A nanobody against ribosomal protein uL29

The binder covered a mostly helical surface of large ribosomal subunit protein uL29, from the FCB group of bacteria. Stretches near the two ends of the target chain formed this surface, mixing small and aliphatic side chains with charged ones. Structures and changes in binding alike came from computation, not from experiment.

Target sequence: MKPQEIRDLSVEEIAQRIEEDERELSRLAFQQAIAGLENPLILRTIRREVARLKTILNEKETEATEASASA

Starting nanobody: QVQLVESGGGLVQPGGSLRLSCAASGIIFKYYFAGWYRQAPGKQRELVARSGILGSTKYADSVKGRFTISRDNDKSTVYLQMNSLKPEDTAVYYCNILGVGGRTPDYYESWGQGTQVTVSS

Backbone model:
């Protein structure tokens, strides 16, 4: 996903995508250890997506904690 | 219906330690930012510590190195370990959760009832 598309997601949606991608990374890492992968570049592609999701989630966290300051 | 149940406050001598707990129900806790605020008499409520969904933490300068926030998503609980307590840490400590929506972000915030922490000889 492009960063602009990720920024339109809620924190819950971003976190769910991270969980899904990390679960897929674990599955593919196990498959690679047993039998190899048809597309060895897939791991890097998913890792890059996770990094992008985490970066934007952290940006939203910072903005929200600053906006949620209580009187 | 969100409910936040705080525990672990009390009276302690300077230099002592306390561990606060806040158990959340009625939400999927792992998708919420969680934290602790405190309010001393005659003062405004201030952030003490906040735990992000990905494990990031933020602390007030006055508590860095002494307090540690942690969370256990399986138990829907956020903790505050308070070490080397000082009289100036005396306050009501409030648990807080914060949710963030999408494009025009809606913020959902909920607070516990508070737990008194008193540091006195």
């Amino acid at each position: 996903m492009k960063p602009q598309e990720i920024r339109d997601l809620s924190v819950e949606e971003i976190a769910q995508r991270i969980e899904e991608d990390e679960r897929e990374l674990s599955r593919l890492a196990f498959q690679q250890a047993i039998a190899g992968l048809e597309n060895p570049l897939i791991l890097r592609t998913i890792r890059r997506e996770v990094a992008r999701l985490k970066t934007i989630l952290n940006e939203k966290e910072t903005e929200a904690t600053e906006a949620s300051a209580s009187a | 219906q969100v409910q936040l149940v705080e525990s672990g406050g009390g009276l302690v001598q300077p230099g002592g330690s306390l561990r606060l707990s806040c158990a959340a129900s009625g939400i999927i806790f792992k998708y919420y930012f969680a934290g602790w605020y405190r309010q001393a008499p005659g003062k405004q409520r201030e952030l003490v510590a906040r735990s992000g969904i990905l494990g990031s933490t933020k602390y007030a300068d006055s508590v860095k190195g002494r307090f540690t926030i942690s969370r256990d998503n399986d138990k829907s609980t956020v903790y505050l370990q308070m070490n080397s307590l000082k009289p100036e840490d005396t306050a009501v400590y409030y648990c807080n959760i914060l949710g963030v929506g999408g494009r025009t972000p809606d913020y959902y915030e909920s607070w516990g009832q508070g737990t008194q922490v008193t540091v006195s000889s």

Residues are numbered sequentially along each chain, not by an antibody scheme. Each mutant carried one swap in the binder and was compared with the running best, initially the starting design.

The first mutant was F33->W in CDR1, where the phenylalanine lay against target V11 and E61. It came out behind in the prediction. No reliable pose emerged, and the larger indole may have been a poor fit for that space.

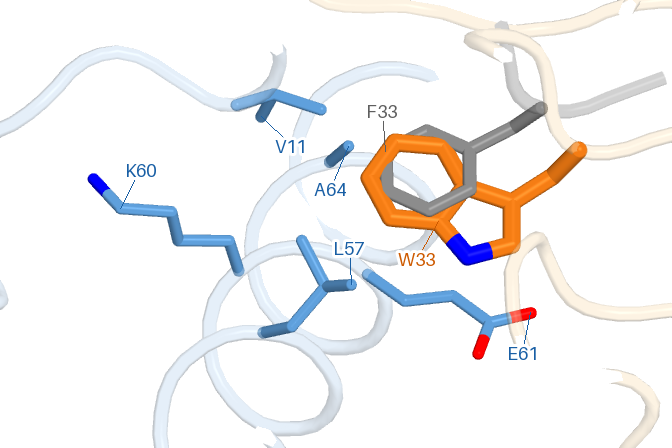
F33->W near target V11, L57 and E61, with the old side chain gray, the new one orange and target residues blue. The close-ups each come from a single predicted structure, whose polar contacts are dashed; only those that persist from model to model count as bonds in the text.

R103->P replaced a CDR3 arginine that met target D8 through packing, a salt bridge and a hydrogen bond between backbones. Predicted affinity was about unchanged, and the swap was not kept. Proline retained only the packing, suggesting that the polar contacts added little in this design.

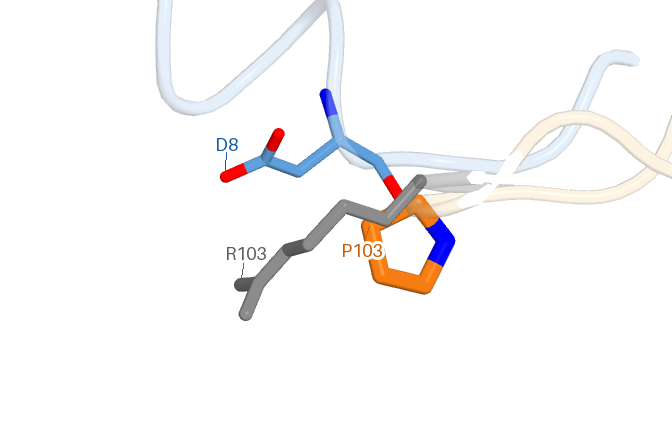
R103->P beside target D8.

In CDR2, L54->F changed a leucine that rested on target K54 and L57. The prediction put this mutant roughly level, so leucine stayed. The ring reached target A15, I18 and E19 as well as L57, and binder R50 gained a salt bridge to E61. However, binder I53 lost target V11 and binder S56 lost its hydrogen bond to E61, so gains and losses may have cancelled.

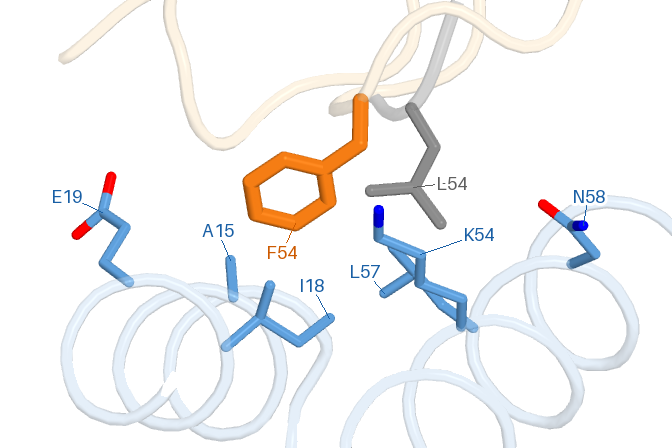
L54->F among target A15, I18, E19, K54 and L57.

L98->Y altered a CDR3 leucine that sat against target A64. The swap was predicted to weaken binding greatly. The complex could not be modelled with confidence, perhaps because a helix lying this close left no room for a ring.

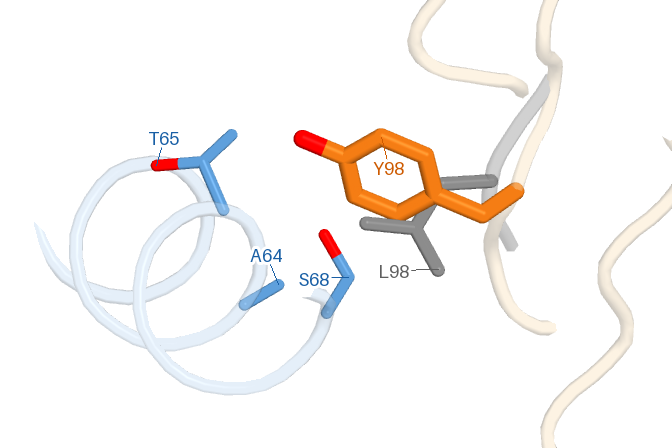
L98->Y laid onto the earlier design's pose, near target A64, T65 and S68.

I53->L moved the branch point of a CDR2 side chain that touched target V11. Predicted affinity rose, and this mutant became the running best. Leucine still touched V11, while binder R50 gained a hydrogen bond to target T65. The different shape may have let the loop settle more favorably.

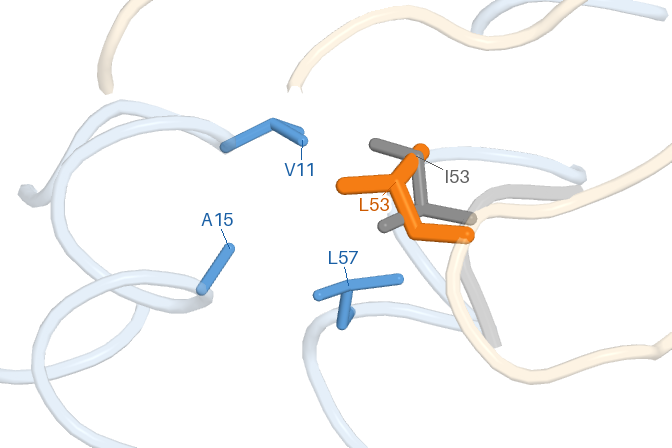
I53->L with target V11, A15 and L57.

L54->K put a positive charge in place of the leucine on target K54 and L57. It came out far behind in the prediction and gave no dependable pose. Lysine probably suited neither the nonpolar surface nor the like charge of the target's K54.

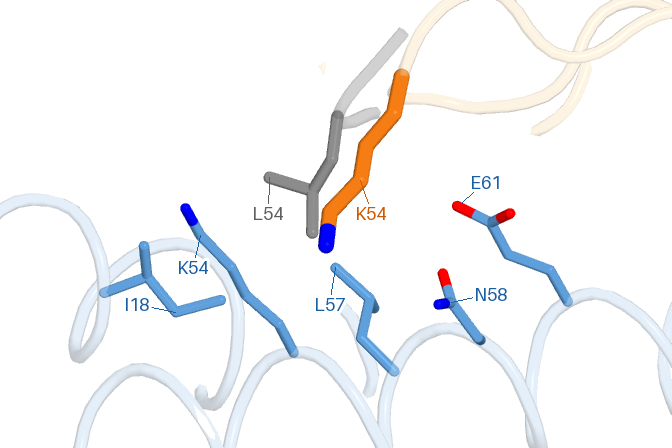
L54->K near target I18, K54, L57 and E61.

Y31->N shortened a CDR1 tyrosine that lay across target E12, A15 and Q16 and hydrogen-bonded to E19. Predicted affinity fell steeply. The binder's placement became uncertain, plausibly because asparagine could not cover the helix as the ring had.

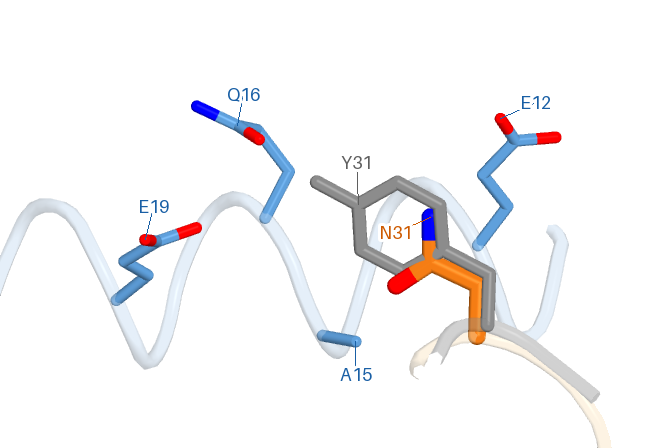
Y31->N opposite target E12, A15, Q16 and E19.

L54->Y returned to the leucine contacting target K54 and L57. This mutant came out ahead in the prediction and took over as the running best. Tyrosine kept those partners, added target A15 and I18, and hydrogen-bonded to the A15 backbone. Binder R50 also formed a salt bridge with target E61, and binder S56 a hydrogen bond with N58. Since phenylalanine had made little difference, the hydroxyl probably mattered, although that earlier mutant had lacked I53->L.

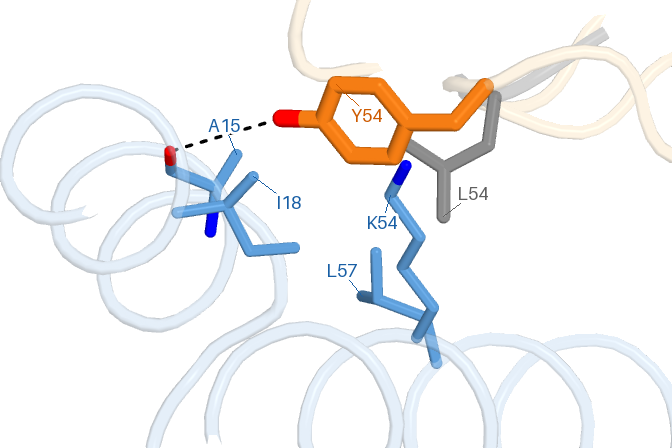
L54->Y among target A15, I18, K54 and L57.

V100->I enlarged a CDR3 valine that packed against target V11 and shared a backbone hydrogen bond with it. The change was predicted to weaken binding. Isoleucine kept these contacts and reached target K60 and A64, but binder L98 lost A64 and binder E109 lost its hydrogen bond to target S68. The extra bulk may have displaced the rest of the loop.

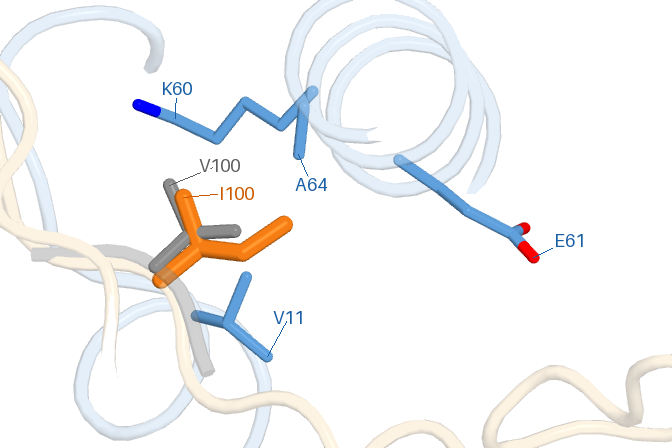
V100->I with target V11, K60, E61 and A64.

R103->P was tried again, now alongside L53 and Y54, with the arginine still making its packing, salt bridge and backbone bond to target D8. Predicted affinity held about steady, and arginine was retained. Proline again simply leaned on D8, so the polar contacts still seemed dispensable.

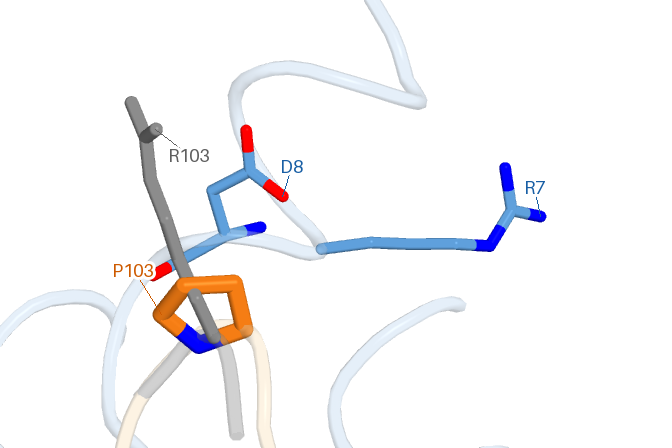
R103->P beside target R7 and D8.

L53->Y placed a ring where the binder's leucine met target V11. The mutant fell far behind in the prediction, with no trustworthy pose. A site that accepted isoleucine and preferred leucine was probably too tight for tyrosine.

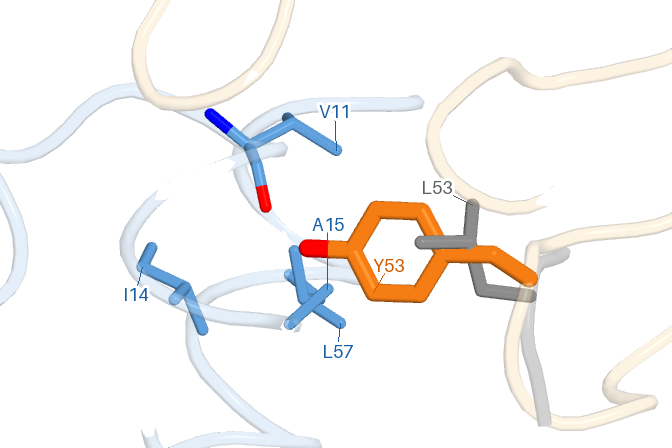
L53->Y laid onto the earlier design's pose, near target V11, I14, A15 and L57.

F33->Y added a hydroxyl to the ring lying against target V11 and E61. Predicted affinity dropped sharply, and the model found no convincing arrangement. Together with the tryptophan result, this suggested little room for anything larger or more polar than phenylalanine.

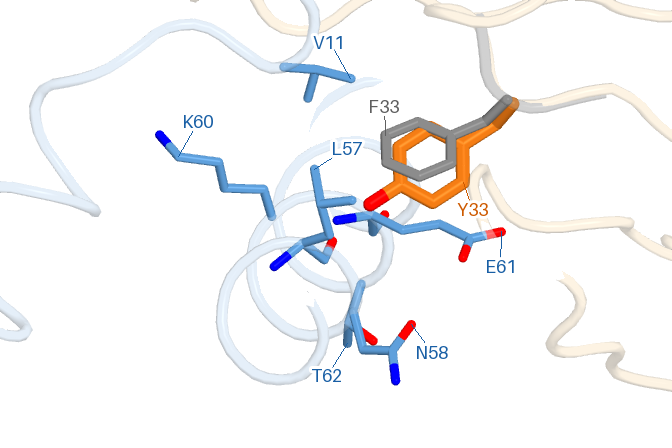
F33->Y laid onto the earlier design's pose, near target V11, L57, K60 and E61.

G101->F gave a side chain to a CDR3 glycine that only grazed target L9, S10 and K60. It was predicted to strengthen binding greatly and became the running best. The ring itself merely brushed S10, so its own contacts did not explain the gain. Nearby, binder V100 now packed against target K60, the backbone of binder G102 hydrogen-bonded to K60, and binder R103 bonded to the backbone of target Q4, though binder Y31 lost Q16. Replacing the flexible glycine may have favored a better-fitting loop shape.

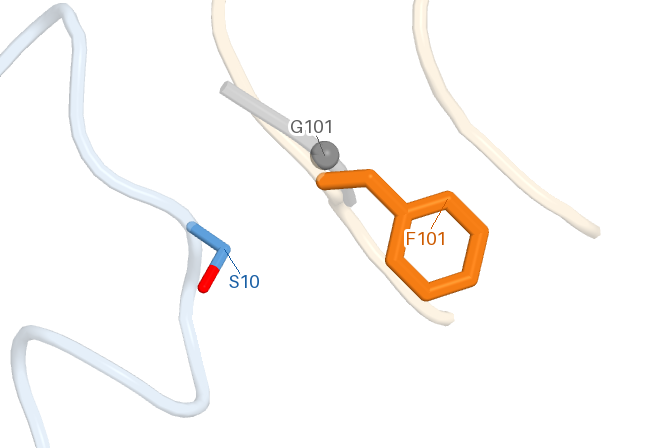
G101->F next to target S10.

R103->P was then made with F101 present. Here the arginine hydrogen-bonded to target Q4 and its backbone, packed against R7 and D8, and formed a salt bridge with D8. The mutant came out far behind in the prediction. Proline held no lasting contact and the binder shifted, losing the contacts of its R50 with target T65, its S56 with N58 and its Y107 with the S68 backbone. The once dispensable arginine had apparently become an anchor, or the altered loop could no longer accommodate proline.

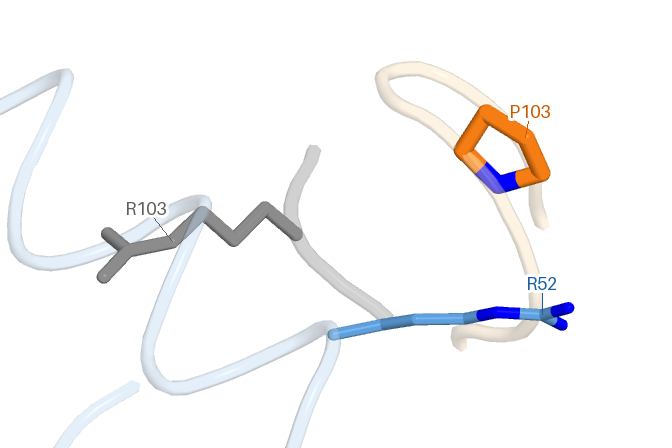
R103->P with the old binder laid onto the new pose and target R52 drawn.

R103->Y exchanged the same arginine, on target Q4, R7 and D8, for an aromatic residue. This was predicted to weaken binding severely. No pose could be assigned with confidence, consistent with this version of the loop needing arginine's charge and hydrogen bonding.

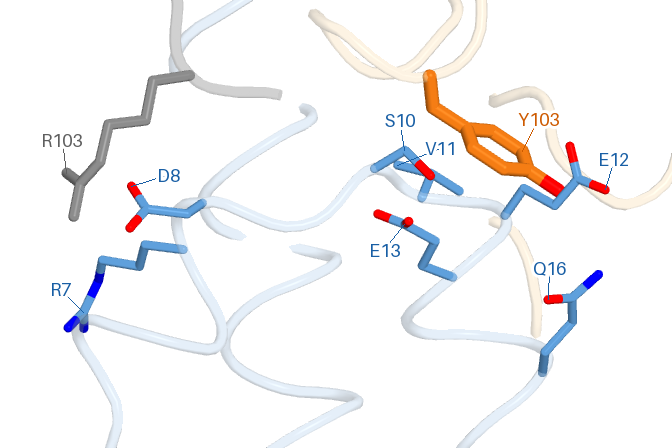
R103->Y laid onto the earlier design's pose, near target R7, D8, S10 and E12.

L98->F replaced the leucine on target A64 with a plain ring. Predicted affinity fell a long way. Phenylalanine touched target E61, A64 and T65, and binder Y31 regained Q16, but binder R103 lost R7 and the Q4 backbone, and binder Y107 lost its bond to the S68 backbone. As with tyrosine, bulk seemed the likely problem, here disturbing contacts elsewhere in CDR3.

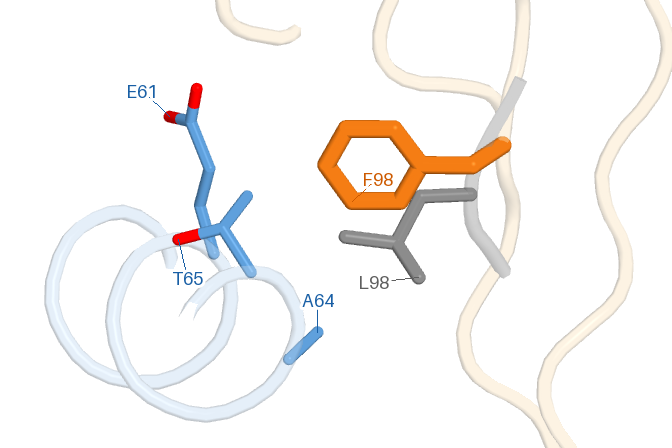
L98->F against target E61, A64 and T65.

The best design overall carried I53->L, L54->Y and G101->F. It came out far ahead of the start in the prediction, with a confidently modelled interface.

Final nanobody: QVQLVESGGGLVQPGGSLRLSCAASGIIFKYYFAGWYRQAPGKQRELVARSGLYGSTKYADSVKGRFTISRDNDKSTVYLQMNSLKPEDTAVYYCNILGVFGRTPDYYESWGQGTQVTVSS

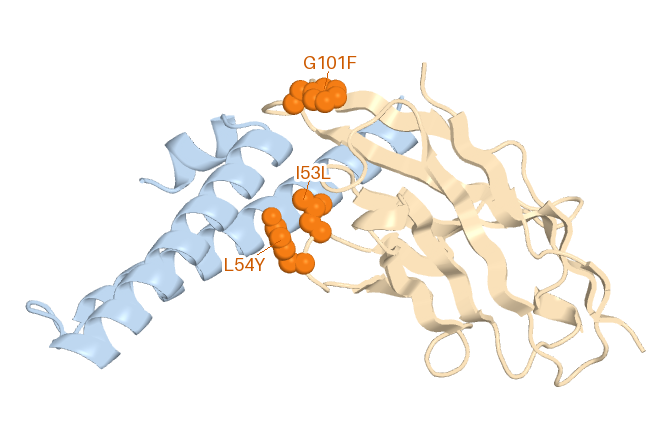
The whole final complex, with the target pale blue, the binder pale orange and side chains that differ from the start as orange spheres.

On this target, the predictions favored closely fitted nonpolar side chains at the center: binder F33, L53 and V100 around target V11, and binder L98 on target A64. Larger residues at these positions fared worse, even when they touched more of the target. Tyrosine was favored at binder position 31, over target E12 and A15, and at binder position 54, over target I18, K54 and L57. Phenylalanine was preferred to glycine at 101, probably for its effect on the loop, and with it in place position 103 called for arginine facing target Q4, R7 and D8.

The final model also paired binder K30 with target E19, R50 with E61, S56 with N58, and Y107 and E109 with S68, though none of these binder positions was varied. The predictions argued against rings at binder positions 53 and 98, lysine at 54, shrinking Y31 to asparagine, and assuming that a swap tolerated in one design would stay harmless after a neighbor changed.